# Mutating a minibinder against an Oscillospiraceae zinc-finger protein

The target is a zinc-finger domain-containing protein from Oscillospiraceae.

Target sequence: MSDITKIRCRKCLLEDMDENDFLRDMRSHIAAYPADKKVSEEEYRQRLDFCKDCEKLVDGMCVLCGCYVELRALKIGMRCADIDKKW

Starting binder: PLSAYEFREYFRRAVYLIRELIQQGKKEEARRLLHELRDIYNRYQGLVPEDADDRIFQLKRLERKILRIKRQ

The predicted pose of the binder on its target:
């Protein structure tokens, strides 16, 4: 969930309908992700906080792994792709 | 047949190339490469099931960006 969704833009909504559908699909997927394969909500927030401040985050994706951080950070078996292991 | 490593590297490289074609406005070339990438995904995603959901979201977003290209 990004602050961008709070921006009022009538023309952007009509012209970015596929972006809105994409974000909705991503949120639904995360909400439906098996609970026993998710990290705790606290751990998820901590992982995302590292990614939000990371210079390697571009357009929601980490350039090292090529993954959406909101999906990668959700999964118990995953670690940060950086050799320095931010999480 | 591809190994899991070769599949991941192919996918990453193909996504990069499709993004370059989108930037250049080369809609039909981007569409053709995306079609090839979808075929490879369908054939090999079972090798790395833990990444499959991420890859399908990447494919969806590339398709949407290609549809938005104003010139062909």
């Amino acid at each position: 969930m990004s602050d961008i969704t709070k921006i009022r833009c009538r023309k952007c909504l009509l012209e970015d309908m596929d972006e809105n559908d994409f974000l909705r699909d991503m949120r639904s997927h995360i909400a439906a992700y098996p609970a026993d394969k998710k990290v705790s909500e606290e751990e998820y927030r901590q992982r995302l906080d590292f990614c939000k401040d990371c210079e390697k985050l571009v357009d929601g994706m980490c350039v090292l792994c090529g993954c959406y951080v909101e999906l990668r950070a959700l999964k118990i078996g995953m670690r940060c792709a950086d050799i320095d292991k931010k999480w | 047949p591809l190994s899991a490593y070769e599949f991941r590297e192919y996918f990453r490289r193909a996504v990069y190339l499709i993004r370059e074609l989108i930037q250049q406005g080369k809609k039909e070339e981007a569409r053709r490469l995306l079609h090839e990438l979808r075929d490879i995904y369908n054939r090999y995603q079972g090798l790395v099931p833990e990444d499959a959901d991420d890859r399908i979201f990447q494919l969806k977003r590339l398709e949407r960006k290609i549809l938005r290209i104003k010139r062909q």

All structures and binding effects here are computed rather than measured, so they may be mistaken.

## Helix 3 and the target's acidic and aromatic residues

Step 1 mutates binder arginine 19 to glutamate, glutamate 50 to alanine, arginine 61 to phenylalanine and arginine 68 to glutamine. On the target, Arg19 grazes Met61, Glu50 touches Lys75 and Met78, Arg61 pairs with Glu19 and Asp59, and Arg68 with Asp18. Owing to these mutations, the modelled complex weakens, so the starting design remains the baseline. Phe61 meets target Phe22 and Tyr68, but that probably cannot repay the lost salt bridges and a new negative charge near target Asp59.

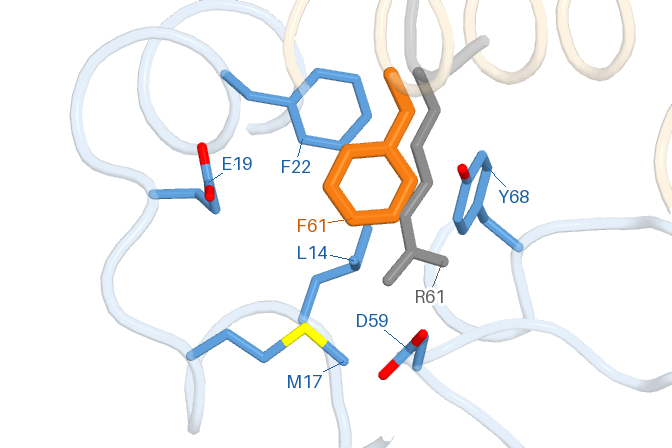
Arginine 61 to phenylalanine, old side chain gray and new orange, with target Glu19, Phe22, Asp59 and Tyr68 in blue. Each close-up shows one of several predicted models, with close polar atoms joined by dashes; some don't hold up in repeat predictions, and the text doesn't count them.

Step 2 changes glutamate 50 to glutamine, glutamine 58 to methionine and lysine 60 to valine. Gln58 touches target Met61, Gly66 and Tyr68, while Lys60 pairs with target Asp25. The thing to know about this set is that it greatly weakens the predicted interaction. No reliable bound arrangement emerges to show why.

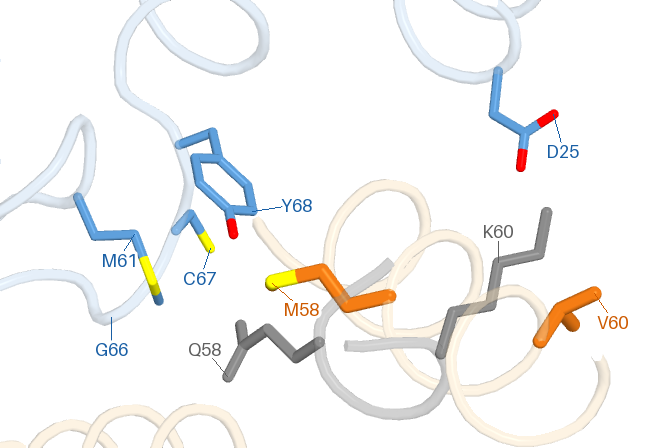
Glutamine 58 to methionine and lysine 60 to valine, near target Asp25 and Tyr68.

Step 3 takes glutamate 50 to arginine, aspartate 51 to threonine, glutamine 58 to histidine and arginine 61 to tryptophan. Asp51 only brushes target Met78. With these, the binder is expected to bind less avidly. It shifts, and Trp61 lies against target Asp21 and Phe22. Losing salt bridges from binder positions 61 and 65 is a plausible cause.

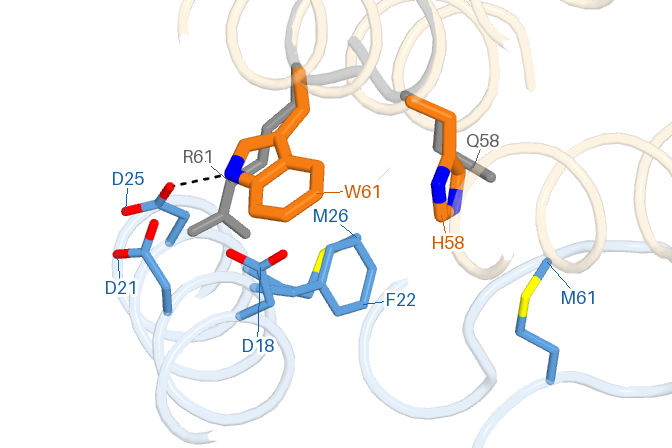
Arginine 61 to tryptophan and glutamine 58 to histidine near target Phe22 and Met61, with the old binder overlaid on the new pose.

Step 4 changes arginine 19 to methionine, glutamine 58 to tyrosine, and arginines 61 and 64 to phenylalanine. Arg64 touches target Asp18, Asp21 and Phe22 and pairs with Asp25. Owing to this combination, the predicted complex weakens sharply. Its geometry is uncertain, but removing positive charge probably suits this acidic surface poorly.

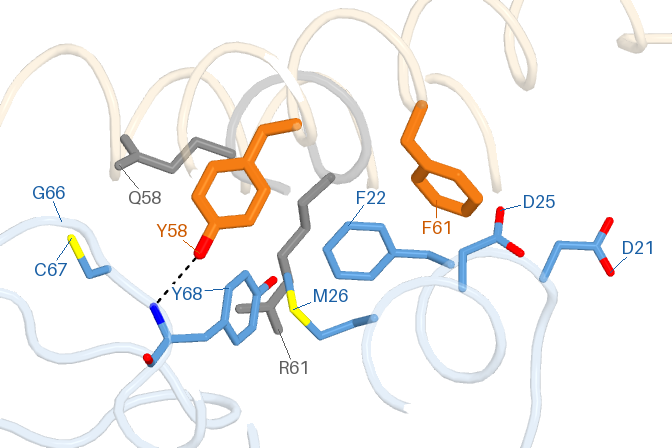
Glutamine 58 to tyrosine and arginine 61 to phenylalanine, near target Phe22 and Tyr68.

## Around target His29, Cys67 and Tyr68

Step 5 mutates aspartate 53 to threonine and aspartate 54 to isoleucine. Asp53 engages target His29 and Lys75, and Asp54 hydrogen-bonds to the target's Tyr68 backbone. The main point is that this pair greatly weakens the computed interaction. The binder cannot be placed reliably, perhaps for want of those polar anchors.

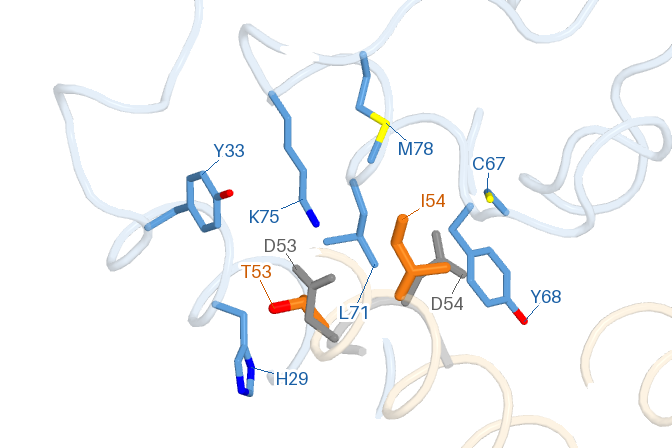
Aspartate 53 to threonine and aspartate 54 to isoleucine, near target His29, Tyr68 and Lys75.

Step 6 changes aspartate 53 to methionine, phenylalanine 57 to histidine, lysine 60 to arginine and arginine 61 to tyrosine. Phe57 nestles among target Phe22, Asp25, Met26, His29, Tyr68 and Leu71. With these, the binder is predicted to bind far less avidly. Without a trustworthy structure, the cause stays open.

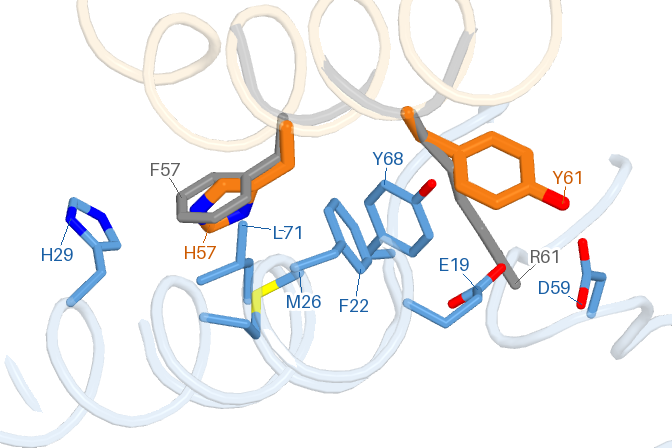
Phenylalanine 57 to histidine and arginine 61 to tyrosine, overlaid on the baseline pose near target Phe22 and Tyr68.

Step 7 takes arginine 19 to alanine, glutamate 50 to tyrosine, and both phenylalanine 57 and arginine 64, which touch target Phe22, to tryptophan. Owing to these changes, the modelled complex weakens. Trp57 keeps its neighbours and hydrogen-bonds to target His29, but the binder shifts, and lost salt bridges from its positions 64 and 65 may outweigh that.

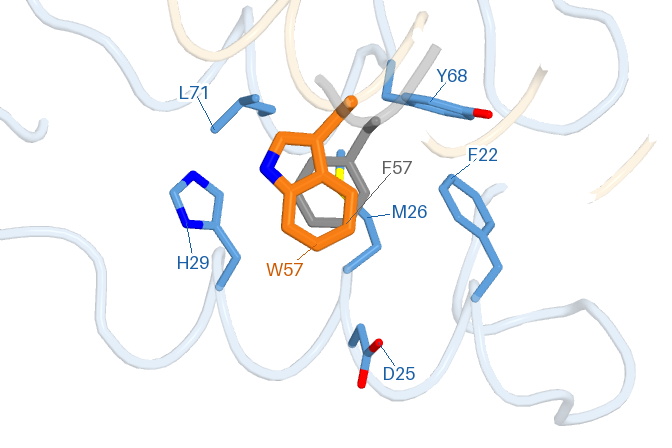
Phenylalanine 57 to tryptophan, among target Phe22, Met26 and His29.

Step 8 mutates aspartate 54 to serine and phenylalanine 57 to glutamate, both beside target Leu71. What matters here is that the predicted interaction is much weaker. No dependable docking results, and a charge facing a largely nonpolar patch is the likely problem.

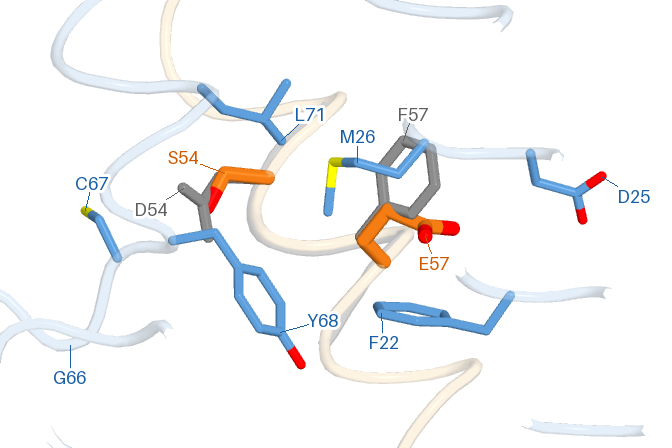
Aspartate 54 to serine and phenylalanine 57 to glutamate, overlaid on the baseline pose near target Tyr68 and Leu71.

Step 9 pairs aspartate 51 to glutamate with aspartate 54 to serine. Asp51 makes little contact, while Asp54 rests on target Cys67 and Leu71. With this pair, the binder is expected to bind more avidly, and it becomes the baseline. The longer Glu51 reaches target Cys67 and forms a salt bridge with Arg72, which plausibly helps. Ser54 preserves the hydrogen bond to target Tyr68.

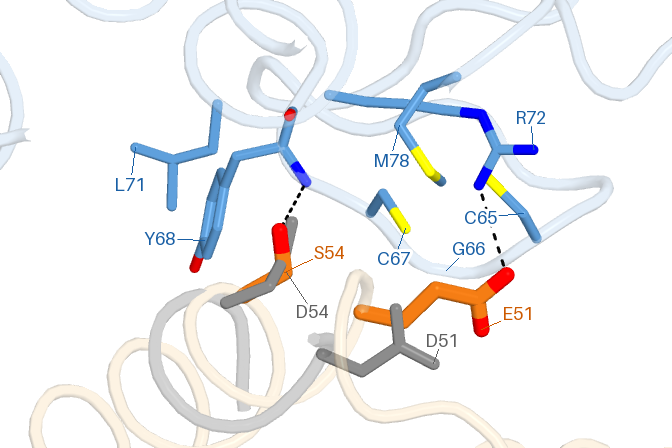
Aspartate 51 to glutamate and aspartate 54 to serine, near target Cys67, Tyr68 and Arg72.

Step 10 changes aspartate 53 to histidine, serine 54 to leucine, arginine 61 to valine and arginine 68 to isoleucine. The first three engage target Lys75, Tyr68 and Glu19 respectively, while Arg68 currently lacks a steady partner. After these mutations, the predicted complex holds about as before, and the baseline stays. The binder shifts, His53 hydrogen-bonds to target His29 and Lys75, and Leu54 packs broadly, possibly offsetting the lost salt bridges.

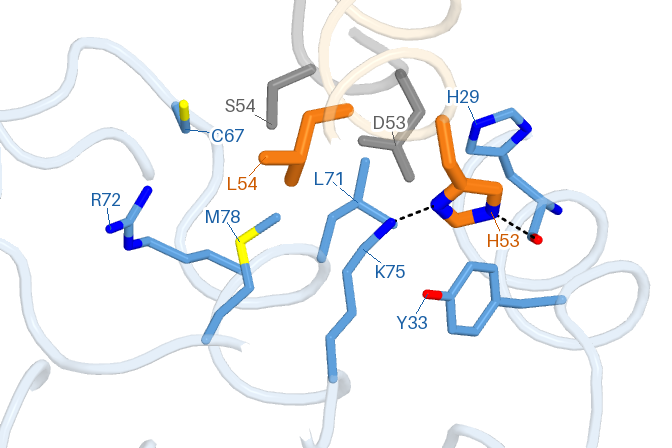
Aspartate 53 to histidine and serine 54 to leucine, near target His29, Leu71 and Lys75.

Step 11 takes glutamate 50 to aspartate, phenylalanine 57 to leucine and lysine 70 to proline. Glu50 and Phe57 have their original contacts, and Lys70, in a loop, has no steady ones. The thing to know is that this trio strengthens the predicted interaction, and it joins the baseline. Asp50 keeps the same partners, Leu57 touches only target Asp25 and Met26, and binder Arg61 gains a hydrogen bond to target Tyr68. These contacts do not clearly explain the gain.

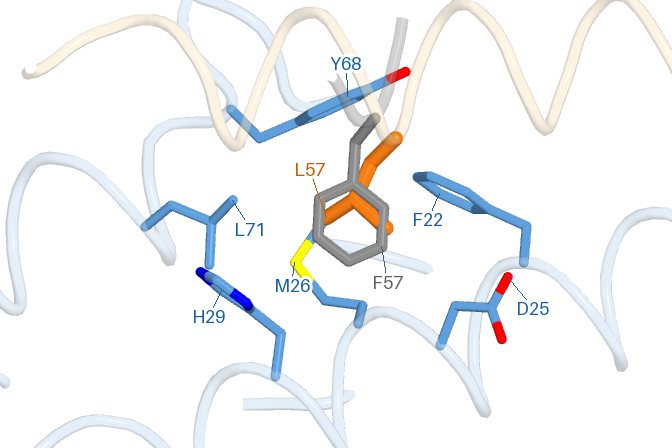
Phenylalanine 57 to leucine, near target Asp25, Met26 and Tyr68.

Step 12 returns leucine 57 to phenylalanine and mutates arginine 64, now paired with target Asp21 and Asp25, to proline. With both, the binder is predicted to bind less avidly. Phe57 regains its broad packing, but Pro64 loses the salt bridges and may distort the helix.

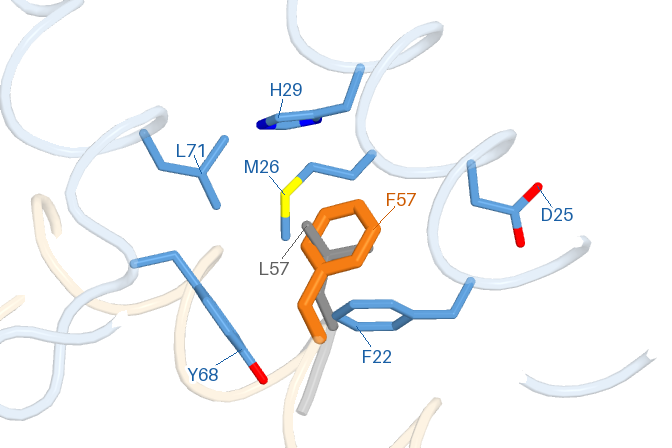
Leucine 57 to phenylalanine, among target Phe22, His29 and Tyr68.

## Around target Arg72 and Lys75

Step 13 changes arginine 8 to glutamate and aspartate 53 to leucine. Arg8 grazes target Cys65, and Asp53 holds target His29 and Lys75. Owing to this pair, the modelled complex weakens greatly. Glu8 has no steady partner and Leu53 merely leans on target His29. Lost salt bridges to target Lys75 and, from binder Glu51, to target Arg72 probably contribute.

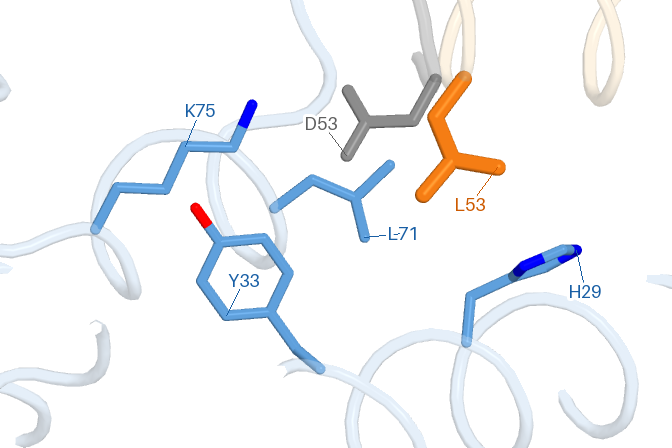
Aspartate 53 to leucine, near target His29 and Lys75.

Step 14 reverts aspartate 50 to glutamate and serine 54 to aspartate. Asp50 touches target Lys75 and Met78, and Ser54 target Cys67 and Tyr68. The upshot is a weaker predicted interaction. Both replacements keep those contacts, leaving the reason unclear, although binder Arg64 loses its bridge to target Asp21.

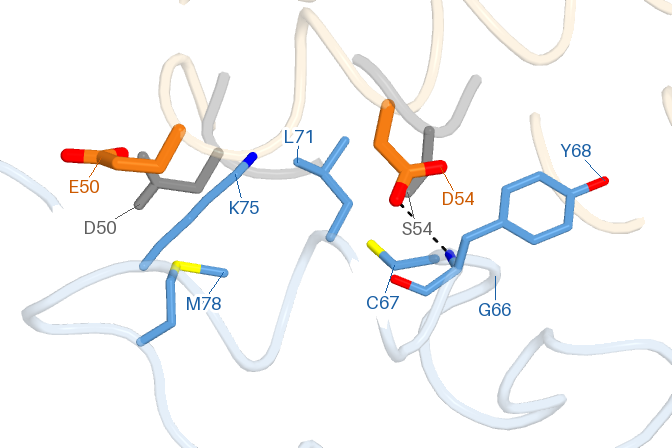
Aspartate 50 to glutamate and serine 54 to aspartate, near target Tyr68 and Met78.

Step 15 mutates glutamate 51 to aspartate and lysine 65 to glutamate. The old residues pair with target Arg72 and Glu19 respectively. With these changes, the binder is expected to bind less avidly. Both bridges disappear, likely because Asp51 is too short and Glu65 carries the same charge as the former partner.

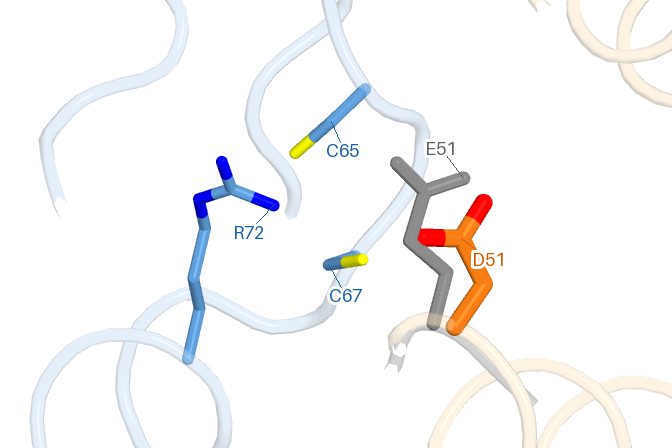
Glutamate 51 to aspartate, near target Cys67 and Arg72.

## Helix 1 and target Val58 to Gly66

Step 16 changes arginine 12 to leucine and tyrosine 16 to phenylalanine. Arg12 now just brushes target Val63, and Tyr16 has no lasting contact. Owing to these mutations, the predicted complex strengthens, and both enter the baseline. Leu12 settles on target Val63 and Gly66, and Phe16 on target Val58, suggesting that this patch prefers nonpolar partners.

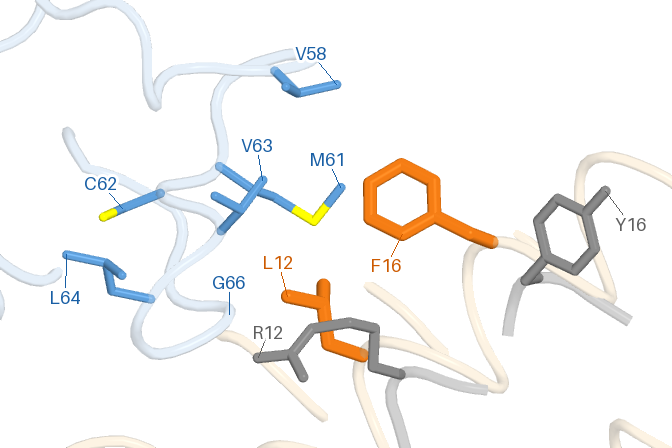
Arginine 12 to leucine and tyrosine 16 to phenylalanine, near target Val58, Val63 and Gly66.

Step 17 takes tyrosine 10 to histidine, arginine 19 to lysine, glutamine 58 to alanine and isoleucine 69 to leucine. Arg19 now pairs with target Asp59, Gln58 touches target Met61, Gly66 and Tyr68, and the others lack steady contacts. The thing to know is that this set strengthens the computed interaction, so it is kept. Lys19 retains the bridge and Ala58 touches only target Tyr68. No new contact accounts for the improvement.

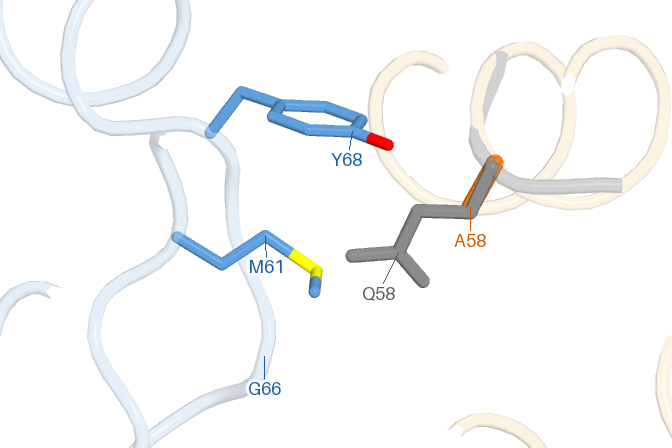
Glutamine 58 to alanine, near target Met61, Gly66 and Tyr68.

## The whole interface

The best design combines steps 9, 11, 16 and 17 and is predicted to be far better than the start.

Final binder: PLSAYEFREHFLRAVFLIKELIQQGKKEEARRLLHELRDIYNRYQGLVPDEADSRILALKRLERKILRLPRQ

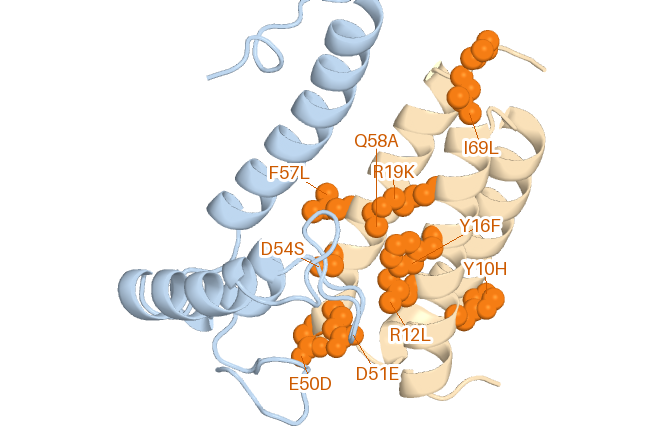
The final complex, target pale blue and binder pale orange, with mutated side chains as orange spheres.

The predictions favor a helix 3 whose charges complement the target's. At one end, binder Glu51 and Asp53 meet target Arg72 and Lys75. At the other, binder Arg61, Arg64, Lys65 and Arg68 face target Asp18, Glu19, Asp21, Asp25 and Asp59. Between them, modest side chains suffice: a hydrogen-bonding Ser54 and nonpolar Leu57 and Ala58. On helix 1, they favor hydrophobic residues at 12 and 16 and a positive one at 19.

They generally disfavor trading helix 3's arginines for aromatics, or placing a polar residue at 57, leucine at 53, proline at 64 or an acid at 65. Every step combines mutations, so these preferences for single positions remain inferences.